Nanobody edits against GrpE

This site on GrpE from Eubacteriales mixes nonpolar side chains with acidic ones, so a binder has to cover greasy surface without stranding charges away from water. Structures and binding outcomes here are all computed predictions, not measurements.

Target sequence: MDIIGKWKVKQLNIPTLDGVIQCTPDNMPEGEIFEEFAPMANAIFEFTPEGSLDMLLSFSAEQLEDAAKHGERVRDGYFVAESKPWKEVDGKFYYLEDIEGEIMGGEIDPYFEIKVQPDGSLMYCMDMLLLERV

Starting nanobody: QVQLVESGGGLVQAGGSLRLSCAASGRTSSIILMGWFRQAPGKEREFVAVVYRILNIKDYAHSVKGRFTISRDNAKNTVYLQMNSLKPEDTAVYYCAVARLVGGSNEQLYWGQGTQVTVSS

A model of the two together, with the target as the first chain:
């Protein structure tokens, strides 16, 4: 499977202490916490051949110009909100989650699997985001 | 498969402060959500605060906003609840909870034993 390219969020799986709320970017529940998830729900995730996984946000031309003036990354008409290393090992895909602290207890592996679904979609972000090709 | 150890409860006068800690051990690498509930005698369990690991998104019950702060130390797999300006109505057993997802729909939830917070007037 070739993971390279742009992916959009098909579904969000939002865990809560009272269960999982499953929703789509176009049908998010009302509430302050769901408003905080909205930027991620509307993001594009791009796997680059250079080994980066970029979270791309759509901003207006004015917002992008302002971001660039302040040294933020802008490319292809998107604001690059986040960039993480990704890799393929033995046909499986992984991304590096920045785990803070130099003293890591136990056997903490900072790489998290991106799980390819039977239909070719991707389960990303510790199973919170189901992605499909743009 | 996840063990939770809570600490920091106790007796405090109204207006005082306490800091609760909850350390997670075992299979902790995929914990995505950490938080606190509380239960006062004769009352139903009440949501207090939650923090998402990946997004650092935080949410609070209305009754504690501005007084309580949730934070986490990913290196220690520990979540904290800083409780300031405590009131007698904050008296409860406070429970730490953590969650992970499997396959997007299966939530595995783990609870601590609870720690008593008593706020005297």
């Amino acid at each position: 499977m070739d993971i390279i390219g742009k992916w959009k969020v098909k579904q969000l799986n939002i865990p809560t202490l009272d269960g999982v709320i499953q929703c789509t970017p176009d049908n998010m529940p009302e509430g302050e916490i769901f408003e905080e998830f909205a930027p991620m729900a509307n993001a594009i995730f791009e796997f680059t051949p250079e080994g980066s996984l970029d979270m791309l946000l759509s901003f207006s031309a004015e917002q992008l110009e302002d971001a660039a003036k302040h040294g933020e990354r802008v490319r292809d008409g998107y604001f690059v909100a986040e960039s993480k290393p990704w890799k393929e090992v033995d046909g499986k895909f992984y991304y590096l989650e920045d785990i803070e602290g130099e003293i890591m207890g136990g056997e903490i592996d900072p790489y998290f699997e991106i799980k390819v679904q039977p239909d070719g979609s991707l389960m990303y972000c510790m199973d919170m985001l189901l992605l499909e090709r743009v | 498969q996840v063990q939770l150890v809570e600490s920091g409860g106790g007796l405090v006068q109204a207006g005082g402060s306490l800091r609760l800690s909850c350390a997670a051990s075992g299979r902790t690498s995929s914990i995505i959500l950490m938080g606190w509930f509380r239960q006062a005698p004769g009352k139903e369990r009440e949501f207090v605060a939650v923090v998402y690991r990946i997004l650092n998104i935080k949410d609070y019950a209305h009754s504690v906003k501005g007084r309580f702060t949730i934070s986490r130390d990913n290196a220690k797999n520990t979540v904290y609840l800083q409780m300031n300006s405590l009131k007698p109505e904050d008296t409860a057993v406070y429970y730490c909870a953590v969650a992970r997802l499997v396959g997007g729909s299966n939530e595995q939830l783990y609870w601590g034993q609870g720690t008593q917070v008593t706020v005297s007037s």

Numbering is sequential along each chain rather than by an antibody scheme. Edits are always in the nanobody, and each design is made from and compared with the reference, the best design so far.

Design 1. Ile32Leu/Arg53Phe/Gly104Ser/Glu107His, spanning all three CDRs, makes predicted affinity far lower. No reliable pose emerges. In the reference, Glu107 hydrogen-bonds to the backbone of target Thr16 and Gly19, and Gly104 uses its own backbone to bond to target Gln22. Disturbing these may matter, but the edits cannot be separated.

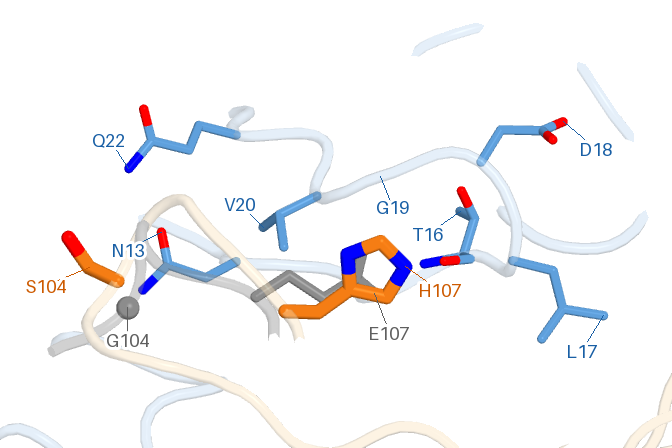
Glu107His and Gly104Ser near target Thr16, Gly19 and Gln22, with old side chains gray, new ones orange and target residues blue. These views use one predicted model apiece and draw its polar contacts as dashes; the description keeps to bonds found in a majority of the models.

Design 2. Ser29Asn/Ile32Phe/Ile54Pro/Leu109Glu is predicted to be very harmful. The complex cannot be modelled with confidence. Ile32 in CDR1 and Ile54 in CDR2 normally flank target Met126, and Leu109 covers target Leu17. A bulkier ring, a backbone-restricting proline or a charge beside leucine could each be at fault.

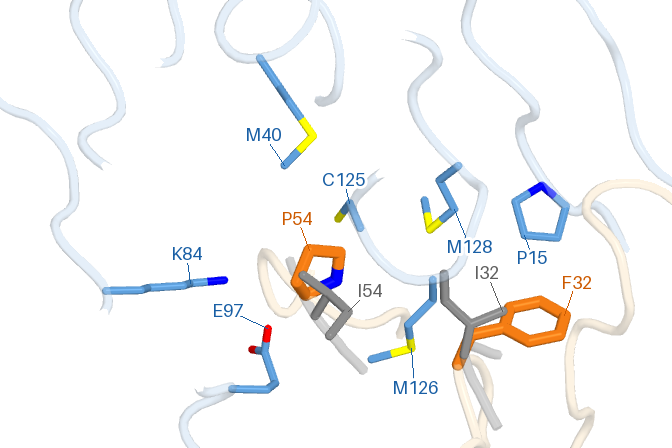
Ile54Pro and Ile32Phe near target Pro15, Cys125 and Met126.

Design 3. Tyr52Ile/Ala97Gly leaves predicted affinity about the same, and the reference stays. In CDR2, isoleucine gives up tyrosine's hydrogen bond to the backbone of target Pro15 but keeps target Phe37 and reaches Met128. Binder Val50 and Ile54 also gain packing, so nonpolar contact may offset the lost bond.

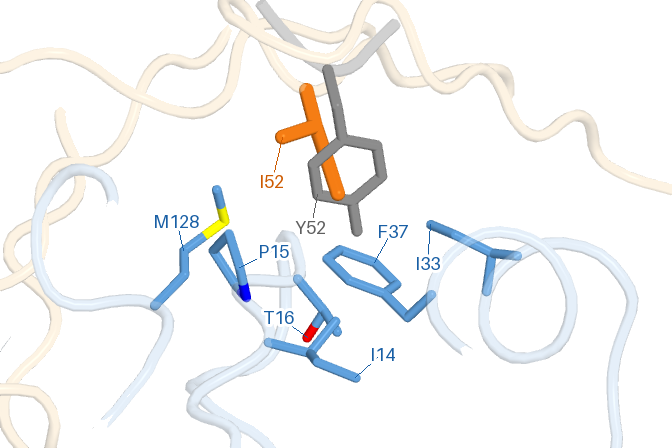
Tyr52Ile near target Pro15, Phe37 and Met128.

Design 4. With Ile32Leu/Tyr52Trp/Ile54Val/Leu101Trp, the modelled interaction gets far weaker. No dependable pose is found. Tyr52 and CDR3's Leu101 both sit against target Pro15 in the reference, so enlarging both may overcrowd it.

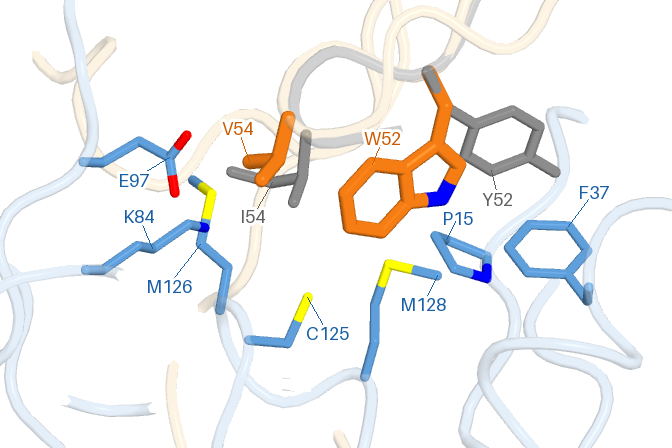
Tyr52Trp and Ile54Val laid onto the reference pose, near target Pro15, Phe37 and Cys125.

Design 5. Leu33Trp/Ser105His gives far lower predicted affinity. The binder's placement becomes uncertain. Leu33 in CDR1 fits against target Pro15, Thr16 and Leu17, whereas Ser105 only grazes the target, making an oversized indole at 33 the likelier cause.

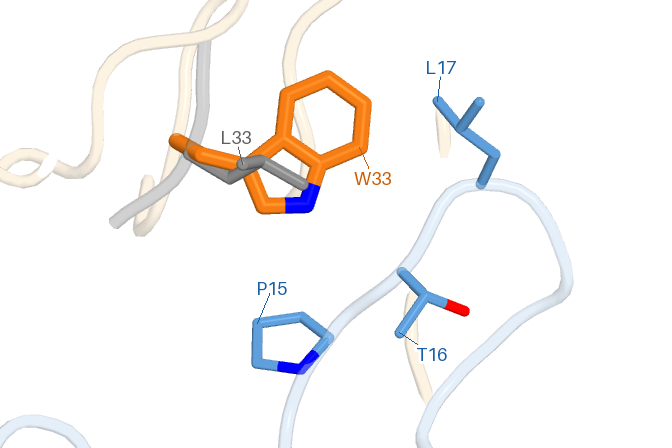
Leu33Trp near target Pro15, Thr16 and Leu17.

Design 6. Ser29Ile/Leu33Phe/Leu55Gly/Glu107Gln is predicted to be harmful. Ile29 gains packing around target Phe112, but Phe33 holds only target Pro15, Gly55 leaves target Met40, and Gln107 loses the bond to target Gly19. The central losses seem to outweigh the gain at the edge.

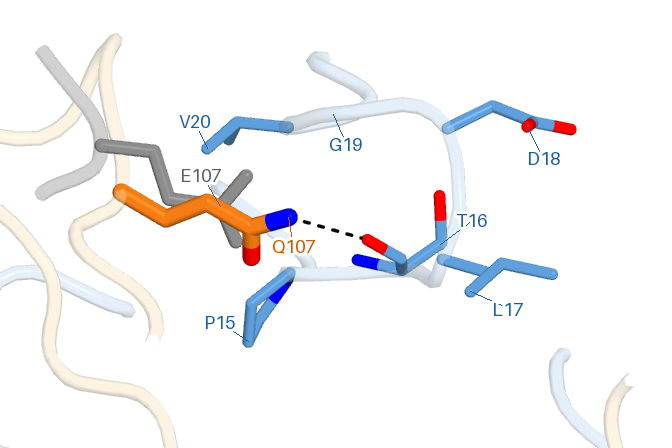
Glu107Gln near target Thr16, Gly19 and Val20.

Design 7. Ile32Asn/Leu55Met gives higher predicted affinity and becomes the reference. Asn32 in CDR1 still packs on target Pro15 and adds a hydrogen bond to the backbone of target Met126, which isoleucine's side chain cannot make. Met55 covers target Met40 as leucine did. The new bond is a plausible source of the gain, though neither edit is tested alone.

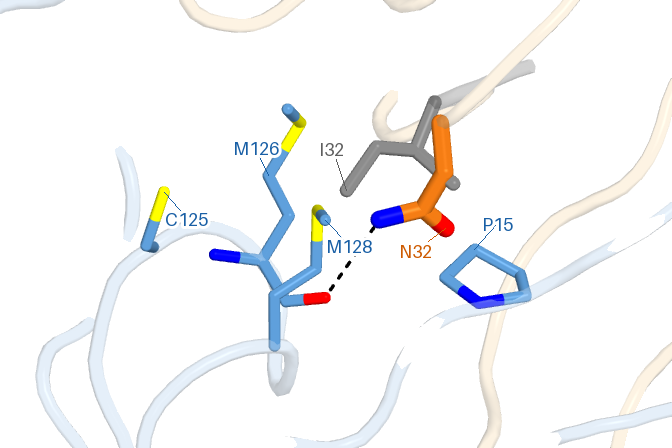
Ile32Asn near target Pro15, Met126 and Met128.

Design 8. With Ile31Trp/Arg53Trp/Ile54Val/Glu107Leu, the modelled interaction gets stronger, and all four edits carry forward into the new reference. In CDR2, Arg53 packed only on target Met126; tryptophan also covers Ile99 and Phe112 and hydrogen-bonds to Glu97. An indole, broad and nonpolar with an NH donor, plausibly suits this mixed patch. Val54 keeps isoleucine's contacts and Trp31 stays peripheral. Leu107 gives up glutamate's hydrogen bonds but still packs on target Gly19 and Val20.

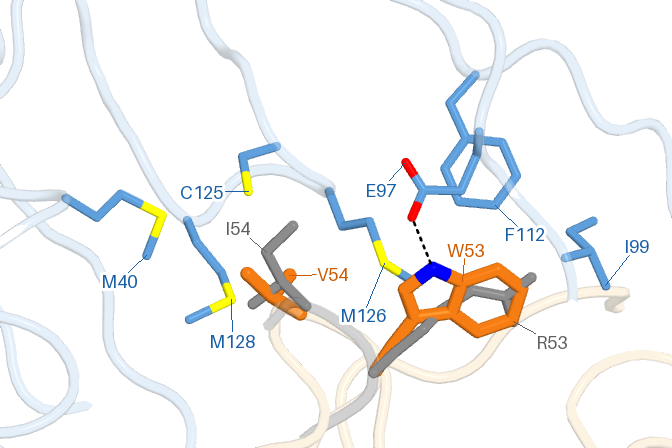
Arg53Trp and Ile54Val near target Glu97, Ile99, Phe112 and Met126.

Design 9. Gly35Pro/Met55Phe lowers predicted affinity. Pro35 packs on target Leu17, and Phe55 extends from target Met40 to the helix residues Glu36 and Phe37. However, binder Trp53 loses its bond to target Glu97, and binder Asn32 and Tyr52 lose packing. The added bulk or rigidity may displace better contacts nearby.

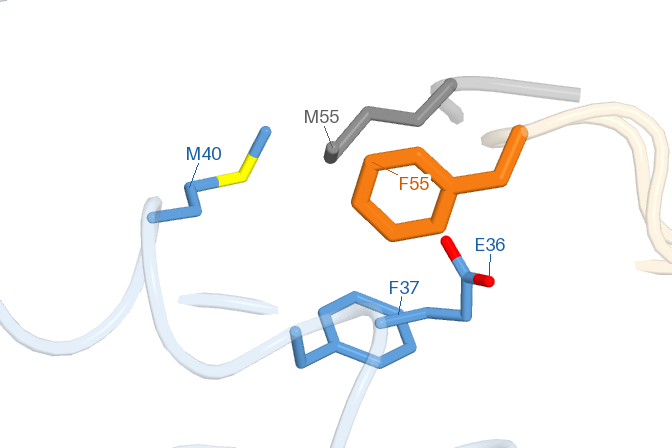
Met55Phe near target Glu36, Phe37 and Met40.

Design 10. Asn32Trp/Trp53Leu/Ile57Arg/Leu109Phe is predicted to be very harmful. The pose shifts: Trp32 lacks the bond to target Met126, Leu53 makes no lasting contact, and binder Leu33 leaves its patch. Arg57 trades helix packing for a salt bridge with target Glu32, apparently too little compensation.

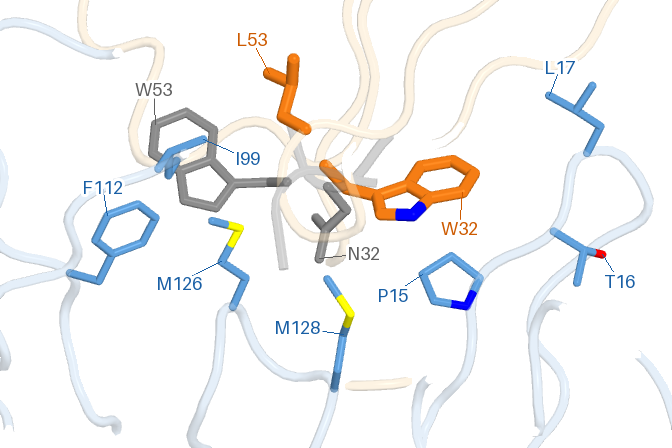
Asn32Trp and Trp53Leu near target Pro15, Phe112 and Met126.

Design 11. Under Gly35Arg/Tyr52Ser/Ala97Leu/Ser105Gly, predicted affinity is far lower. The model settles on no clear pose. Serine removes the ring that covered target Pro15, Ile33 and Phe37, while positions 35 and 97 grow beside target Leu17. Both a cavity and crowding are possible.

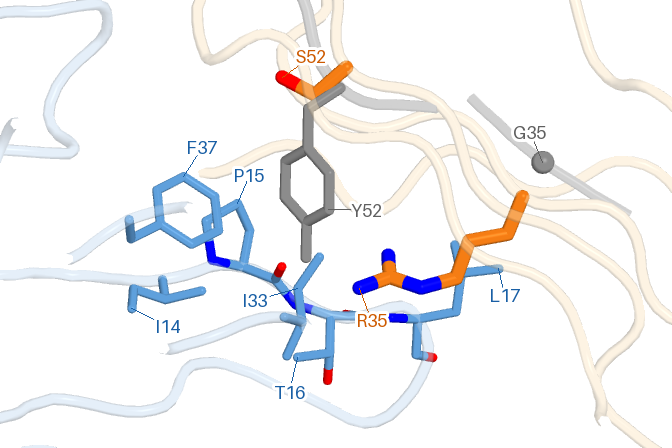
Tyr52Ser and Gly35Arg laid onto the reference pose, near target Pro15, Leu17 and Phe37.

Design 12. Tyr52Glu/Asp59Ser/Val102Thr/Gly104Tyr weakens the modelled interaction. Tyr104 in CDR3 keeps the backbone bond to target Gln22 and reaches Gln117, Met123 and Leu130. Glu52, though, retains only target Phe37, and binder Trp53 loses its hydrogen bond. A carboxylate probably suits the nonpolar surroundings of 52 poorly.

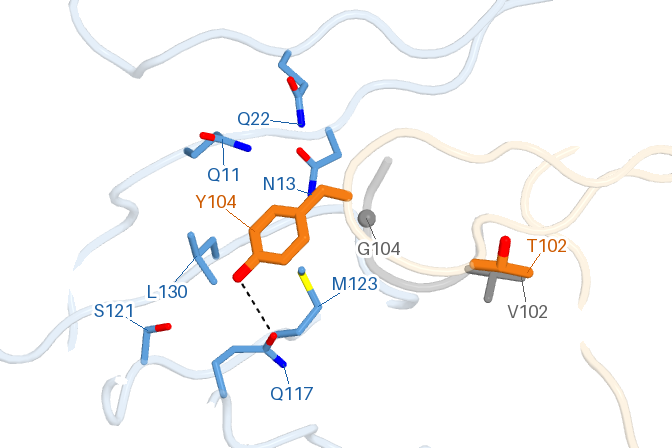
Gly104Tyr and Val102Thr near target Gln22, Gln117, Met123 and Leu130.

Design 13. Predicted affinity is lower with Ser29Ala/Leu33Ile/Tyr52Trp/Val54Lys. The binder's Ile33 and Trp52 preserve their predecessors' contacts. Lys54 leaves target Met40 and Met128 for salt bridges with Glu82 and Glu97, close to the target's like-charged Lys84. Binder Trp53 loses its bond to Glu97 and its packing on Phe112, so the lysine may disrupt more than it adds.

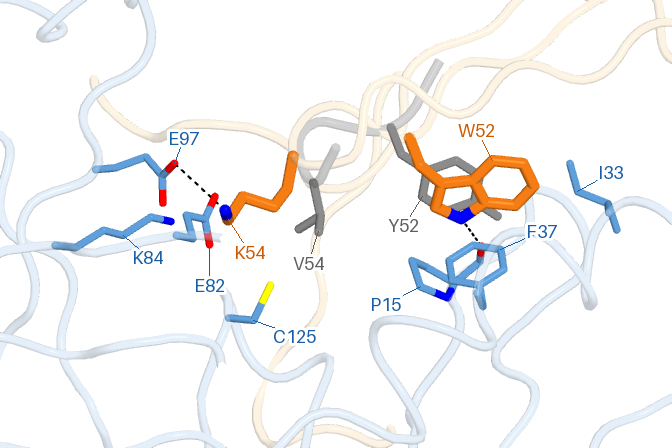
Tyr52Trp and Val54Lys near target Phe37, Glu82, Lys84 and Glu97.

Design 14. Ala99Val/Leu109Gln is predicted to be harmless, without improving on the reference, which stays. In CDR3, Val99 now brushes target Pro15 to Leu17, and Gln109 skims Leu17 as leucine did. Such light contacts probably contribute little either way.

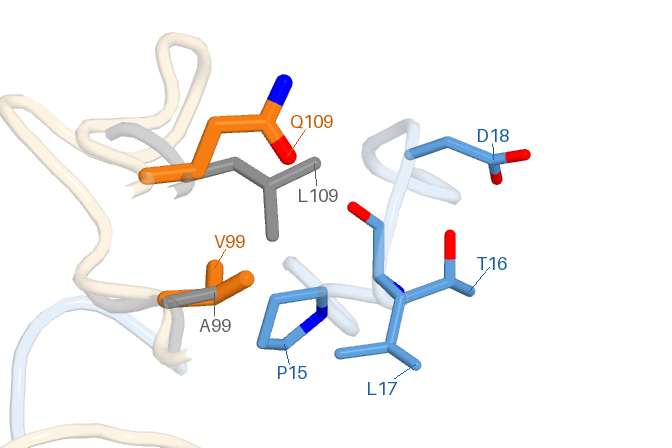
Ala99Val and Leu109Gln near target Pro15, Thr16 and Leu17.

Design 15. With Leu33Pro/Trp53Ser/Val54Thr/Gly103Trp, the modelled interaction gets much weaker. The binder moves. Pro33 loses target Leu17, Ser53 and Thr54 give up their packing, and Trp103 lacks glycine's backbone bond to target Asp127. With all three CDRs losing contacts, no edit can be singled out.

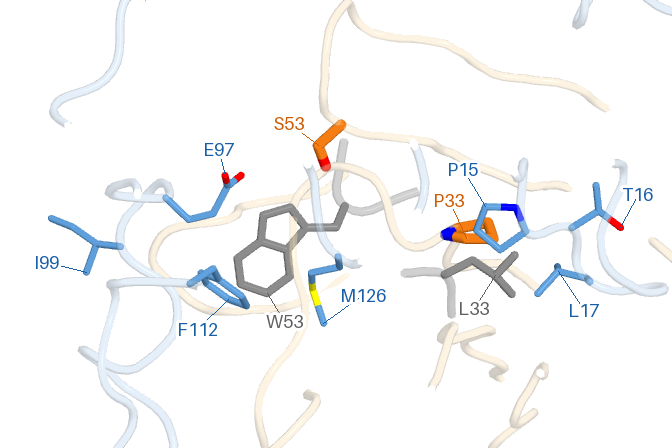
Leu33Pro and Trp53Ser near target Leu17, Glu97 and Phe112.

Design 16. Ser30Asn/Leu107Lys is predicted to be harmful. Asn30 packs on target Phe112 as serine did, while Lys107 keeps target Gly19 and Val20, adds Leu17 and hydrogen-bonds to the Thr16 backbone. These contacts do not explain the decline.

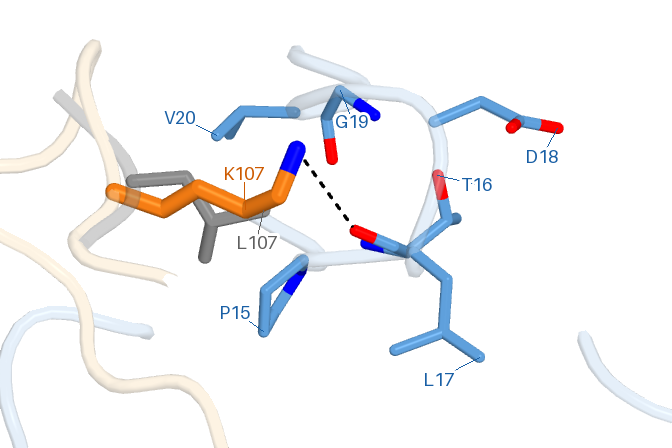
Leu107Lys near target Thr16, Leu17, Gly19 and Val20.

Design 17. For Tyr52His/Gly104Ala, predicted affinity is far lower. Both positions keep their hydrogen bonds, but the smaller, more polar histidine loses target Ile33 and Phe37. The pose shifts, and binder Trp53 leaves target Glu97 and Phe112. Together with design 3, this suggests that nonpolar bulk matters more at 52 than the hydrogen bond, although Ala104 may contribute.

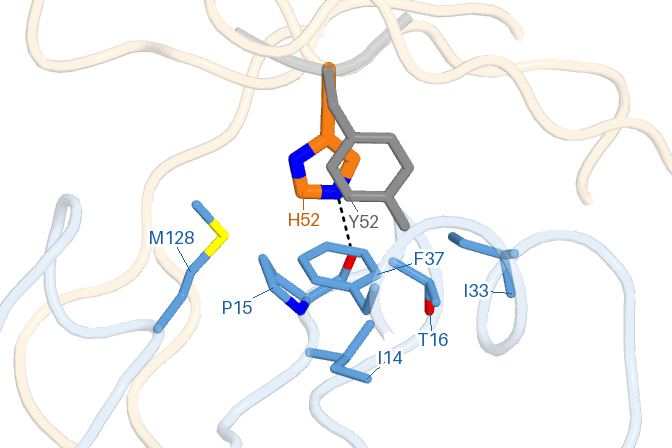
Tyr52His near target Pro15, Ile33 and Phe37.

Design 18. Leu101Trp/Gly104Ala makes the modelled interaction far weaker. No trustworthy pose results. Leu101 nests among target Asn13, Pro15, Val20, Asp127 and Met128, where tryptophan may not fit, in keeping with design 4. Ala104 also appears in design 17, however, so the cause remains open.

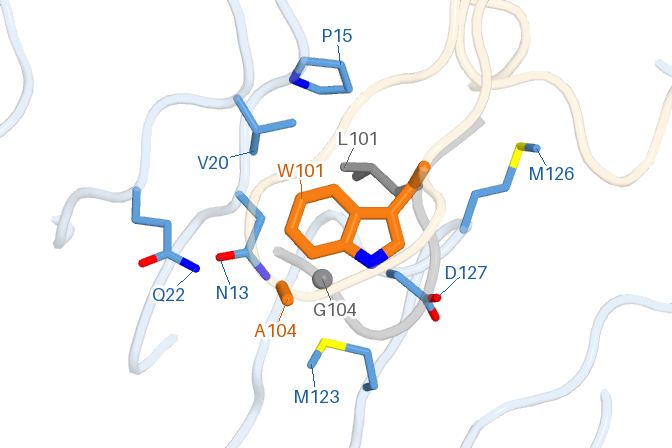
Leu101Trp and Gly104Ala near target Asn13, Pro15, Val20 and Gln22.

Design 8 is the best overall, carrying Ile31Trp/Ile32Asn/Arg53Trp/Ile54Val/Leu55Met/Glu107Leu. Its predicted affinity is far higher than that of the start, and its interface is modelled with confidence.

Final sequence: QVQLVESGGGLVQAGGSLRLSCAASGRTSSWNLMGWFRQAPGKEREFVAVVYWVMNIKDYAHSVKGRFTISRDNAKNTVYLQMNSLKPEDTAVYYCAVARLVGGSNLQLYWGQGTQVTVSS

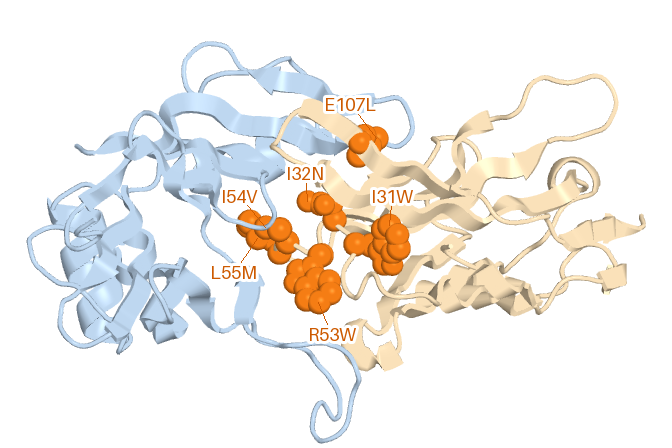
The whole final complex, with the target pale blue, the binder pale orange and side chains that differ from the start as orange spheres.

The predictions favor close nonpolar packing around target Pro15, supported by well-placed hydrogen bonds, though grouped edits make each preference an inference. Binder positions 33 and 101 appear to need leucine-sized side chains, and 52 a sizeable hydrophobic one that reaches target Phe37. Asparagine at 32 can bond to the target's Met126 backbone, while tryptophan at 53 covers target Ile99 and Phe112 and bonds to Glu97. Aliphatic or methionine side chains at 54, 55 and 57 cover the target's Met40 and neighbouring helix surface. Leucine at 107 rests on target Val20, and glycines at 103 and 104 offer backbone bonds to target Asp127 and Gln22.

The predictions disfavor large rings at 32, 33 and 101, small or strongly polar residues at 52, shrinking Trp53, and trading nonpolar packing for salt bridges. New contacts tend not to pay when they displace the central ones.